# Designing a minibinder against an archaeal Roadblock/LC7 protein

A helical tyrosine, with a second tyrosine as its neighbour, is the landmark of this site on a Roadblock/LC7 domain-containing protein from Archaea. Its ring offers a broad nonpolar face, and its hydroxyl can form hydrogen bonds.

The target sequence is: MSILTSAKSAIKGLAEKILYVDDTSVARDQLRVLEDYYSKFYFDTNTDDLQELAGILKKKHFVDSICVSQNNGSMIVSTNGQDLNEAVIGTALFNYIQSEIPKSEAVMIKSKDWFMLYPYEHKIYIVKAPASLSVVELRAIAKDMECFFSKRKK

The starting binder, a helical protein of 79 residues, is: SSELVEELKEDIRRAYELIKILKAKNKVTADSEVVVQFKNAIQRFLDSDDDQDPEEVLQRFKAALEAILEELFEILKSN

In silico complex, binder last:
């Protein structure tokens, strides 16, 4: 049995128990345990270098590249500086999809790899990866980057 | 590794318990985006190709669960 098959078996039993049971009862001590865990739940993303932060997030999320652009296609940062049109193409594609499918929260395109576009705080996050990210995961990347932008603006 | 699998199981339990707390506080429902994405993250892991690098698959799942936990805690702390 492979490592991955063993891991799936171990997790499947837990997942089936959790997903079939919609229990809303919560003991007070469970909340304290969760709050204690959250107080230790850090990412070392406190850096003064936007390029370094993008690189950290690229590694953390196992993506091939992260590019952040303004809505007009101007690149703010890219982990792949060799893609000359990444910001322009990603922005144009997102804006086109928004015009045809209003209120799109994310655009995810599978070709050979995944190409993912996520708007956040007046910027477009352009993420390329061999496997897709969820919208929650794309938002987590954007929030970490926005912490940097917020510190500089304030 | 078996340590990473145990960490994943703990994160799944934490997310589940936190979702129950948030439901009790009327801050999420079964249809809330974060709850749907929690279930989707689990299903995507279970449906992953067995030919892939185990460490990479497990670490991606870990990253997805941590993003879900972070969002759940932000909802807990909001009004």
């Amino acid at each position: 049995m492979s490592i991955l098959t063993s891991a799936k078996s171990a997790i499947k039993g837990l997942a089936e128990k959790i997903l079939y049971v919609d229990d809303t009862s919560v003991a007070r001590d469970q909340l304290r345990v969760l709050e204690d865990y959250y107080s230790k739940f850090y990412f070392d993303t406190n850096t003064d270098d936007l390029q370094e932060l993008a690189g950290i997030l690229k590694k953390k999320h196992f993506v091939d590249s992260i590019c952040v652009s303004q809505n007009n296609g101007s690149m703010i940062v890219s982990t792949n500086g060799q893609d000359l049109n990444e910001a322009v193409i990603g922005t144009a594609l997102f804006n086109y999809i928004q015009s045809e499918i209003p209120k799109s929260e994310a655009v995810m395109i599978k070709s050979k790899d995944w190409f993912m576009l996520y708007p956040y705080e007046h910027k477009i996050y352009i993420v390329k990866a061999p496997a897709s990210l969820s919208v929650v995961e794309l938002r987590a990347i954007a929030k970490d980057m926005e912490c940097f932008f917020s510190k500089r603006k304030k | 590794s078996s340590e990473l699998v145990e960490e994943l199981k703990e994160d799944i339990r934490r997310a589940y318990e936190l979702i129950k707390i948030l439901k009790a506080k009327n801050k999420v429902t079964a249809d809330s985006e974060v709850v749907v994405q929690f279930k989707n993250a689990i299903q995507r892991f279970l449906d992953s190709d067995d030919d892939q690098d185990p460490e990479e698959v497990l670490q991606r799942f870990k990253a997805a669960l941590e993003a879900i936990l972070e969002e759940l805690f932000e909802i807990l702390k909001s009004n």

The landmark is target Tyr38, beside Tyr37. All structures and effects here come from computational assessment of the interface, not from experiment. Each candidate is a mutation of the binder, compared with the reference, meaning the best design so far. The first reference is the starting design, which the model cannot place reliably on the target.

## The binder's outer helices

R13L, in helix 1, ranks worse than the reference. It exchanges a long, positive side chain for a branched hydrophobic one. Neither version has a dependable pose, so there are no contacts to explain the difference.

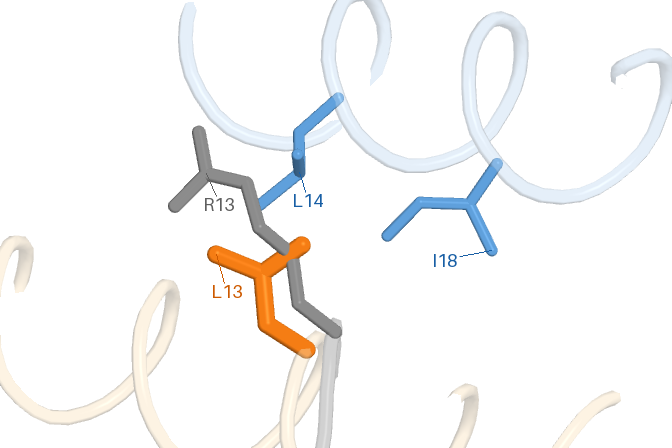
R13L is shown with target Leu14 and Ile18, with the old side chain in gray, the new one in orange and target residues in blue. The close-ups each come from a single predicted structure, whose polar contacts are dashed; the text follows the consensus of the predictions, so the two can differ.

K23D, further along that helix, is predicted to be damaging. The mutation reverses a charge and shortens the side chain, but the binder's placement stays uncertain.

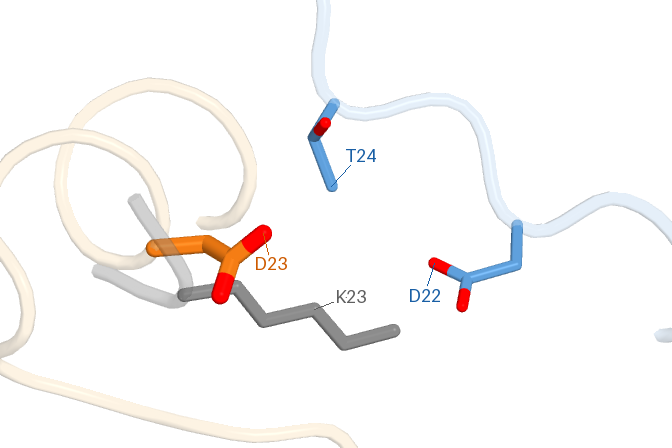
K23D is shown with target Asp22 and Thr24.

A63L, in helix 3, also ranks worse. Leucine offers more nonpolar surface than alanine, yet the model still finds no convincing way to dock the binder.

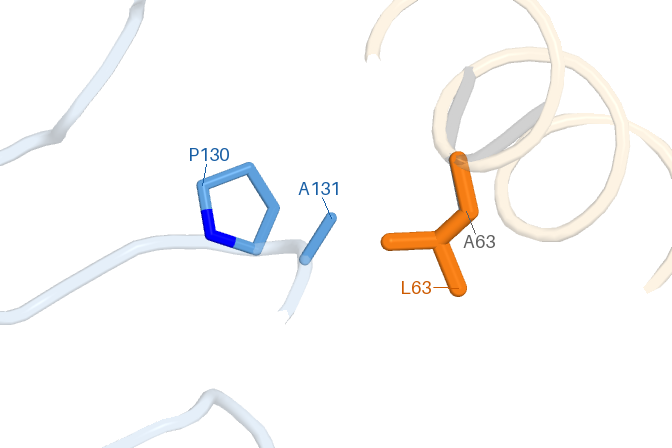
A63L is shown with target Pro130 and Ala131, the old binder overlaid on the new pose.

K20R, back in helix 1, is predicted to destabilize the complex. It keeps the positive charge while replacing an amine with a broader guanidinium group. Without a reliable pose, the cause remains open.

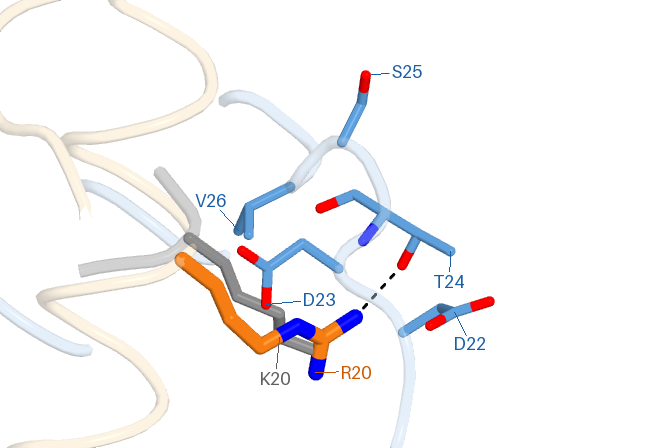
K20R is shown with the target stretch from Asp22 to Val26.

E71N, in helix 3, ranks worse as well. A negative side chain becomes shorter and neutral, and neither binder is docked with any certainty. The reference is still the starting design.

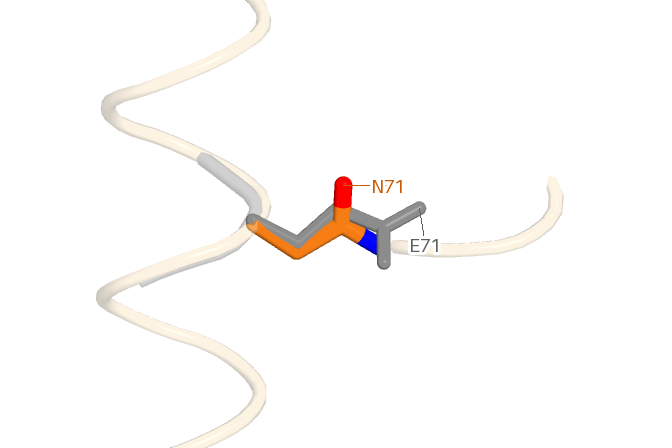
E71N is shown with the old binder overlaid on the new pose and no target residue near enough to draw.

## The target's Ser134 and Val136

Q37E, in binder helix 2, is predicted to be highly advantageous and becomes the reference. Where the glutamine version has no trustworthy placement, the binder now docks, with Glu37 resting against target Ser134 and Val136, at the start of a helix.

The two side chains are almost the same shape, so charge is the likely difference. Carboxylates often suit the start of a helix, where backbone NH groups are exposed, and target Arg139 lies a little further along. This is only an inference, since Glu37 forms no salt bridge and its contacts alone do not explain so large a gain.

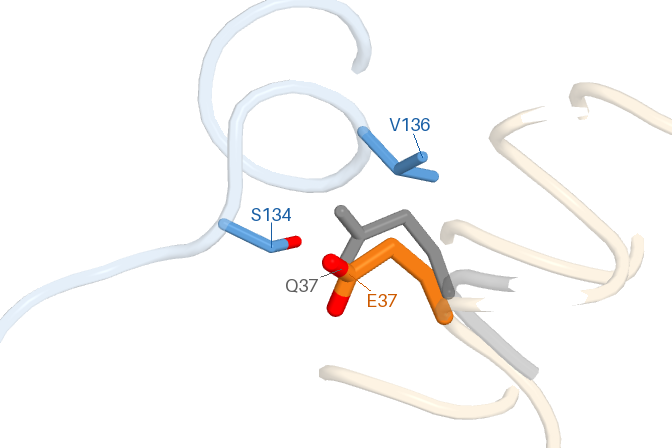
Q37E is shown with target Ser134 and Val136.

## The target surface from Ile18 to Leu34

E17Q, in binder helix 1, ranks far worse. Glu17 only grazes target Gln30 and Leu34, yet with glutamine the model loses its reliable pose. Such light contact cannot account for the result. The charge may matter within the binder itself, whose first helix carries several positive residues.

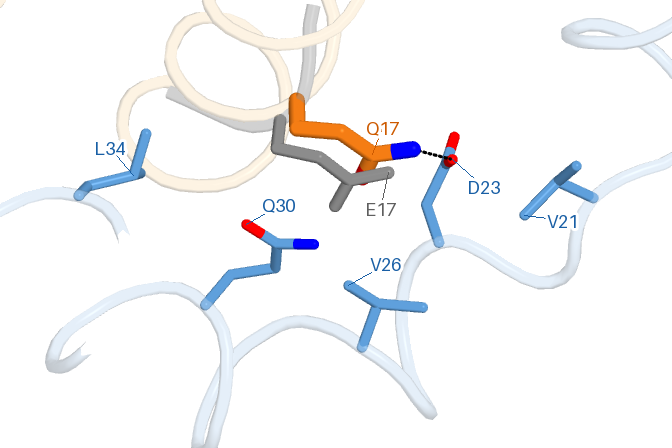
E17Q is shown with target Val21, Asp23, Val26, Gln30 and Leu34.

K23L is predicted to destabilize the complex severely. Binder Lys23 forms a salt bridge with target Asp22, which leucine cannot make, and the docking becomes uncertain. This acidic loop plausibly wants a positive partner. The earlier result with aspartate agrees, although that comparison lacked a dependable pose.

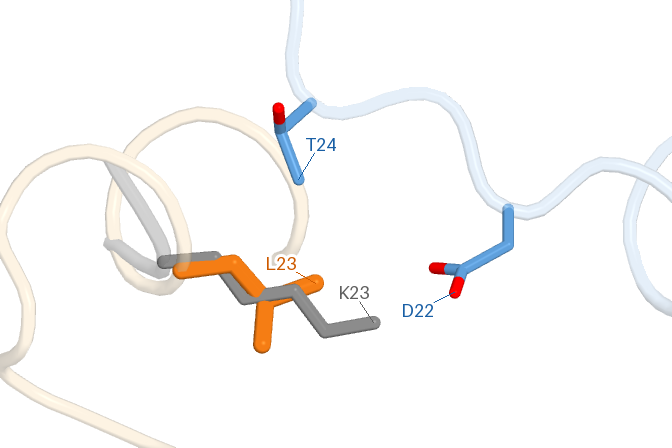
K23L is shown with target Asp22 and Thr24, the variant overlaid on the earlier design's pose.

K20H is predicted to be very damaging. Binder Lys20 lies against target Asp23, whereas histidine keeps no consistent contact with the target. A new hydrogen bond from binder Asp11 to target Tyr37 does not compensate. Histidine is shorter and mostly neutral, but arginine also ranked worse in the starting design, so lysine's slender, flexible shape may matter along with its charge.

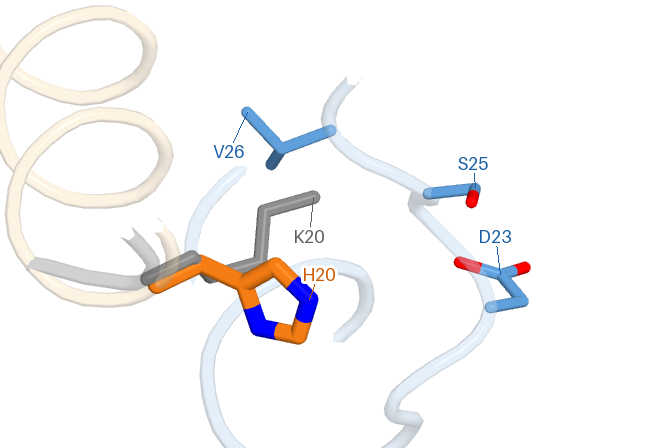
K20H is shown with target Asp23, Ser25 and Val26.

Y16H is predicted to stabilize the complex and is carried forward alongside Q37E. Both the old and the new ring sit against target Ile18, so the contacts do not reveal the reason. Perhaps a smaller, more polar ring suits this border between hydrophobic residues and an acidic loop.

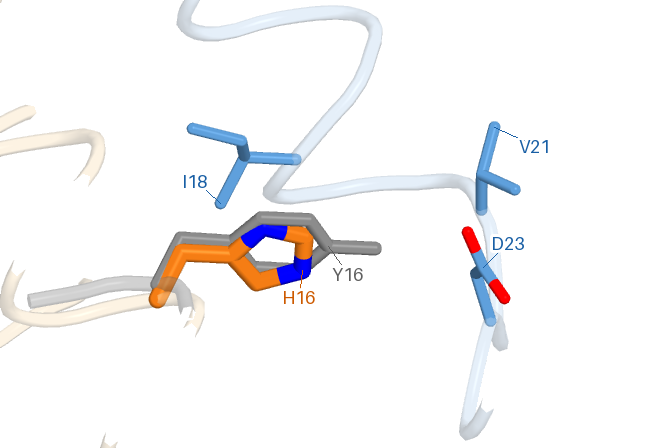
Y16H is shown with target Ile18, Val21 and Asp23.

K39Y, in binder helix 2, is predicted to be tolerated, ranking about level with the reference, and is not kept. Tyrosine leans on target Leu19 just as lysine does, suggesting that either a ring or lysine's hydrocarbon stem can cover it. Elsewhere, binder Ile12 picks up target Ile11 while binder Val5 and Leu8 let go of it.

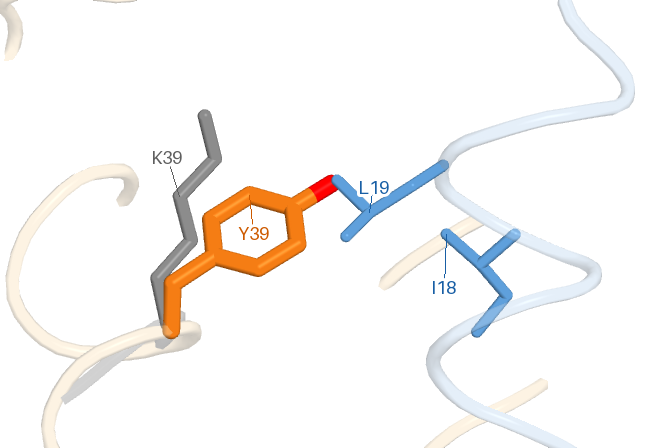
K39Y is shown with target Ile18 and Leu19.

## The target's tyrosine pair

With F73Y, in binder helix 3, the design ranks far worse. Phe73 nestles against both target Tyr37 and Tyr38, while tyrosine retains only Tyr38. Binder Lys77 also leaves Tyr38, and the salt bridges from binder Lys20 to target Asp23 and from binder Glu74 to target Lys143 disappear. Binder Ala63 gains contact with target His61. The added hydroxyl probably fits poorly in this snug spot and shifts the binder, disturbing distant contacts.

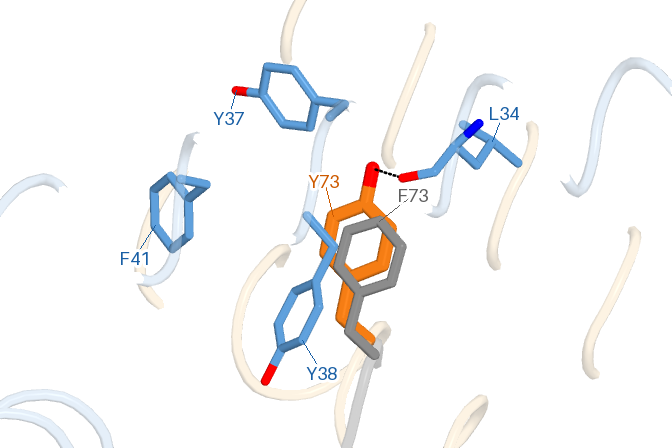
F73Y is shown with target Leu34, Tyr37, Tyr38 and Phe41.

Next door, E74D is predicted to be advantageous and joins the reference. Binder Glu74 lies along target Lys143 and forms a salt bridge with it. Aspartate keeps that bridge and adds a hydrogen bond to target Tyr38, while binder Glu37 gains a hydrogen bond to target Ser134. One methylene shorter, the side chain seems to hold its carboxylate where it can serve both lysine and tyrosine.

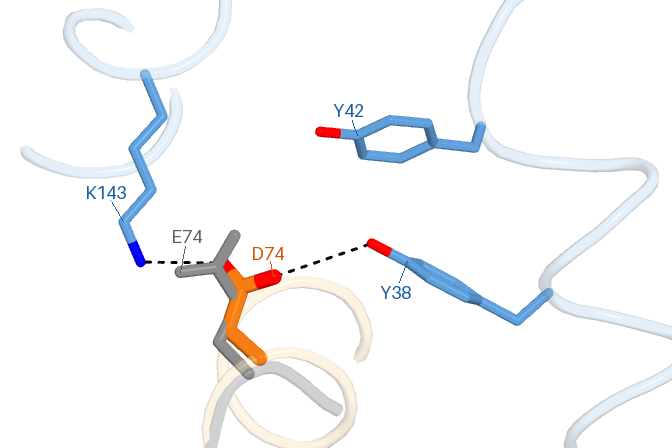
E74D is shown with target Tyr38, Tyr42 and Lys143.

## Along the binder's third helix

A67N is predicted to be strongly destabilizing. Binder Ala67 fits against target Val136 and Glu137, and with asparagine no credible pose remains. The surfaces probably approach too closely here for a larger, polar group.

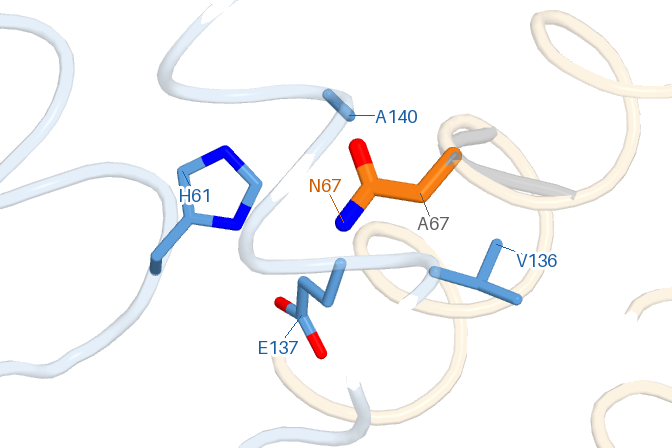
A67N is shown with target His61, Val136, Glu137 and Ala140, the variant overlaid on the earlier design's pose.

F61D ranks worse than the reference. Binder Phe61 just brushes target Ile11, and aspartate makes no lasting target contact. Helix 1 also rearranges its contacts. Binder Val5 loses target Ile11, and binder Lys9 and Arg13 lose target Leu14. In exchange, Lys9 hydrogen-bonds to the backbone of target Ala10, and binder Ile12 and Ile21 reach target Ile11 and Gln30, respectively. Phe61 may mainly support the binder's own core, where a charge would be costly.

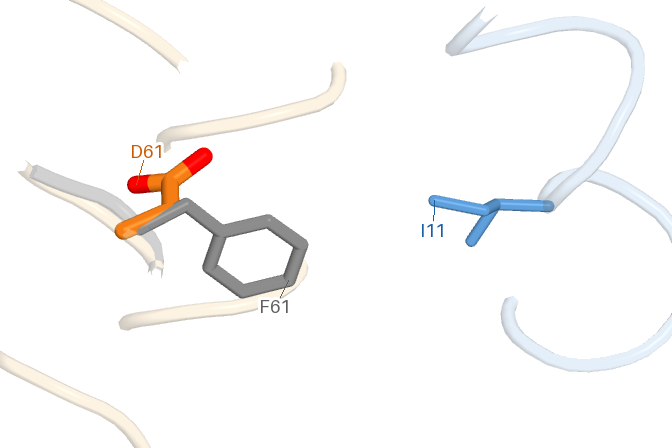
F61D is shown with target Ile11.

V57W is predicted to be tolerated, with no clear change in rank, and is not adopted. Binder Val57 sits against target Leu4, which the much larger tryptophan only skims. Binder Phe45 gains Leu4 and binder Phe61 settles onto target Ile11, while binder Val5 loses Ile11. The extra bulk appears to redistribute hydrophobic contact without improving it.

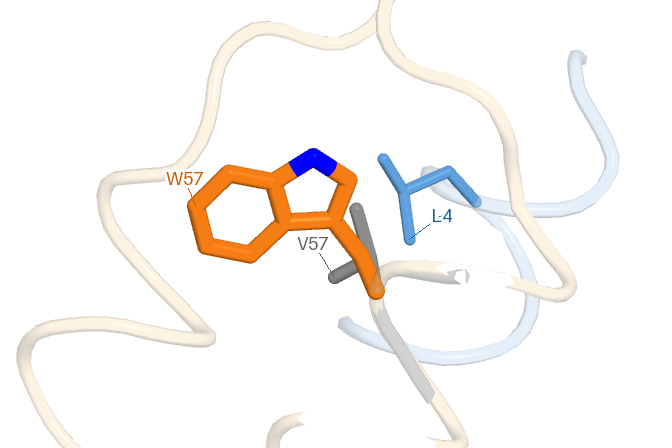
V57W is shown with target Leu4.

## The complex as a whole

The best design carries Y16H+Q37E+E74D. It ranks far better than the start, and its interface is modelled with confidence.

Its sequence is: SSELVEELKEDIRRAHELIKILKAKNKVTADSEVVVEFKNAIQRFLDSDDDQDPEEVLQRFKAALEAILEELFDILKSN

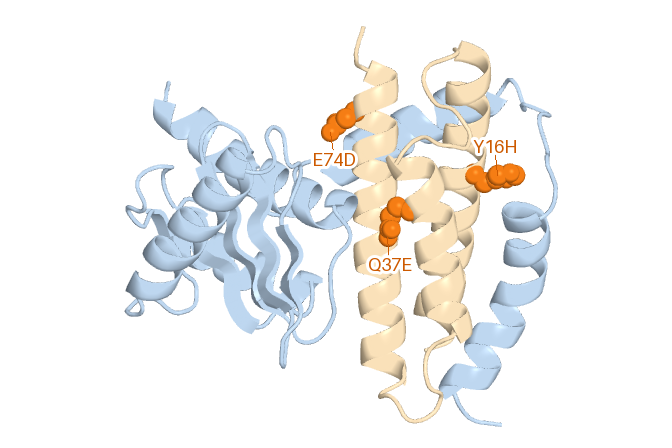
The final complex is shown with the target in pale blue, the binder in pale orange and the side chains of Y16H+Q37E+E74D as orange spheres.

## What this target wants

The predictions favor a binder that covers the target's hydrophobic helical surfaces and places polar groups precisely around them. Binder Phe73 meets target Leu34, Tyr37 and Tyr38. Binder Val5, Leu8, Ile12, Phe45 and Val57 share the target strip containing Leu4, Ala7, Ile11 and Leu14, though of these only Val57 was varied.

Among the polar positions, the model prefers glutamate at binder 37 beside target Ser134, aspartate at binder 74 between target Tyr38 and Lys143, and histidine over tyrosine at binder 16 against target Ile18. It also favors retaining binder Glu17, and lysines at binder 20 and 23 on the side facing the target's acidic loop.

The changes it disfavors include a hydroxyl on binder Phe73, a larger polar residue in place of Ala67, a charge in place of Phe61, and the loss of either of those lysines. Larger aromatics at binder 39 and 57 are predicted to be tolerated but to bring no gain.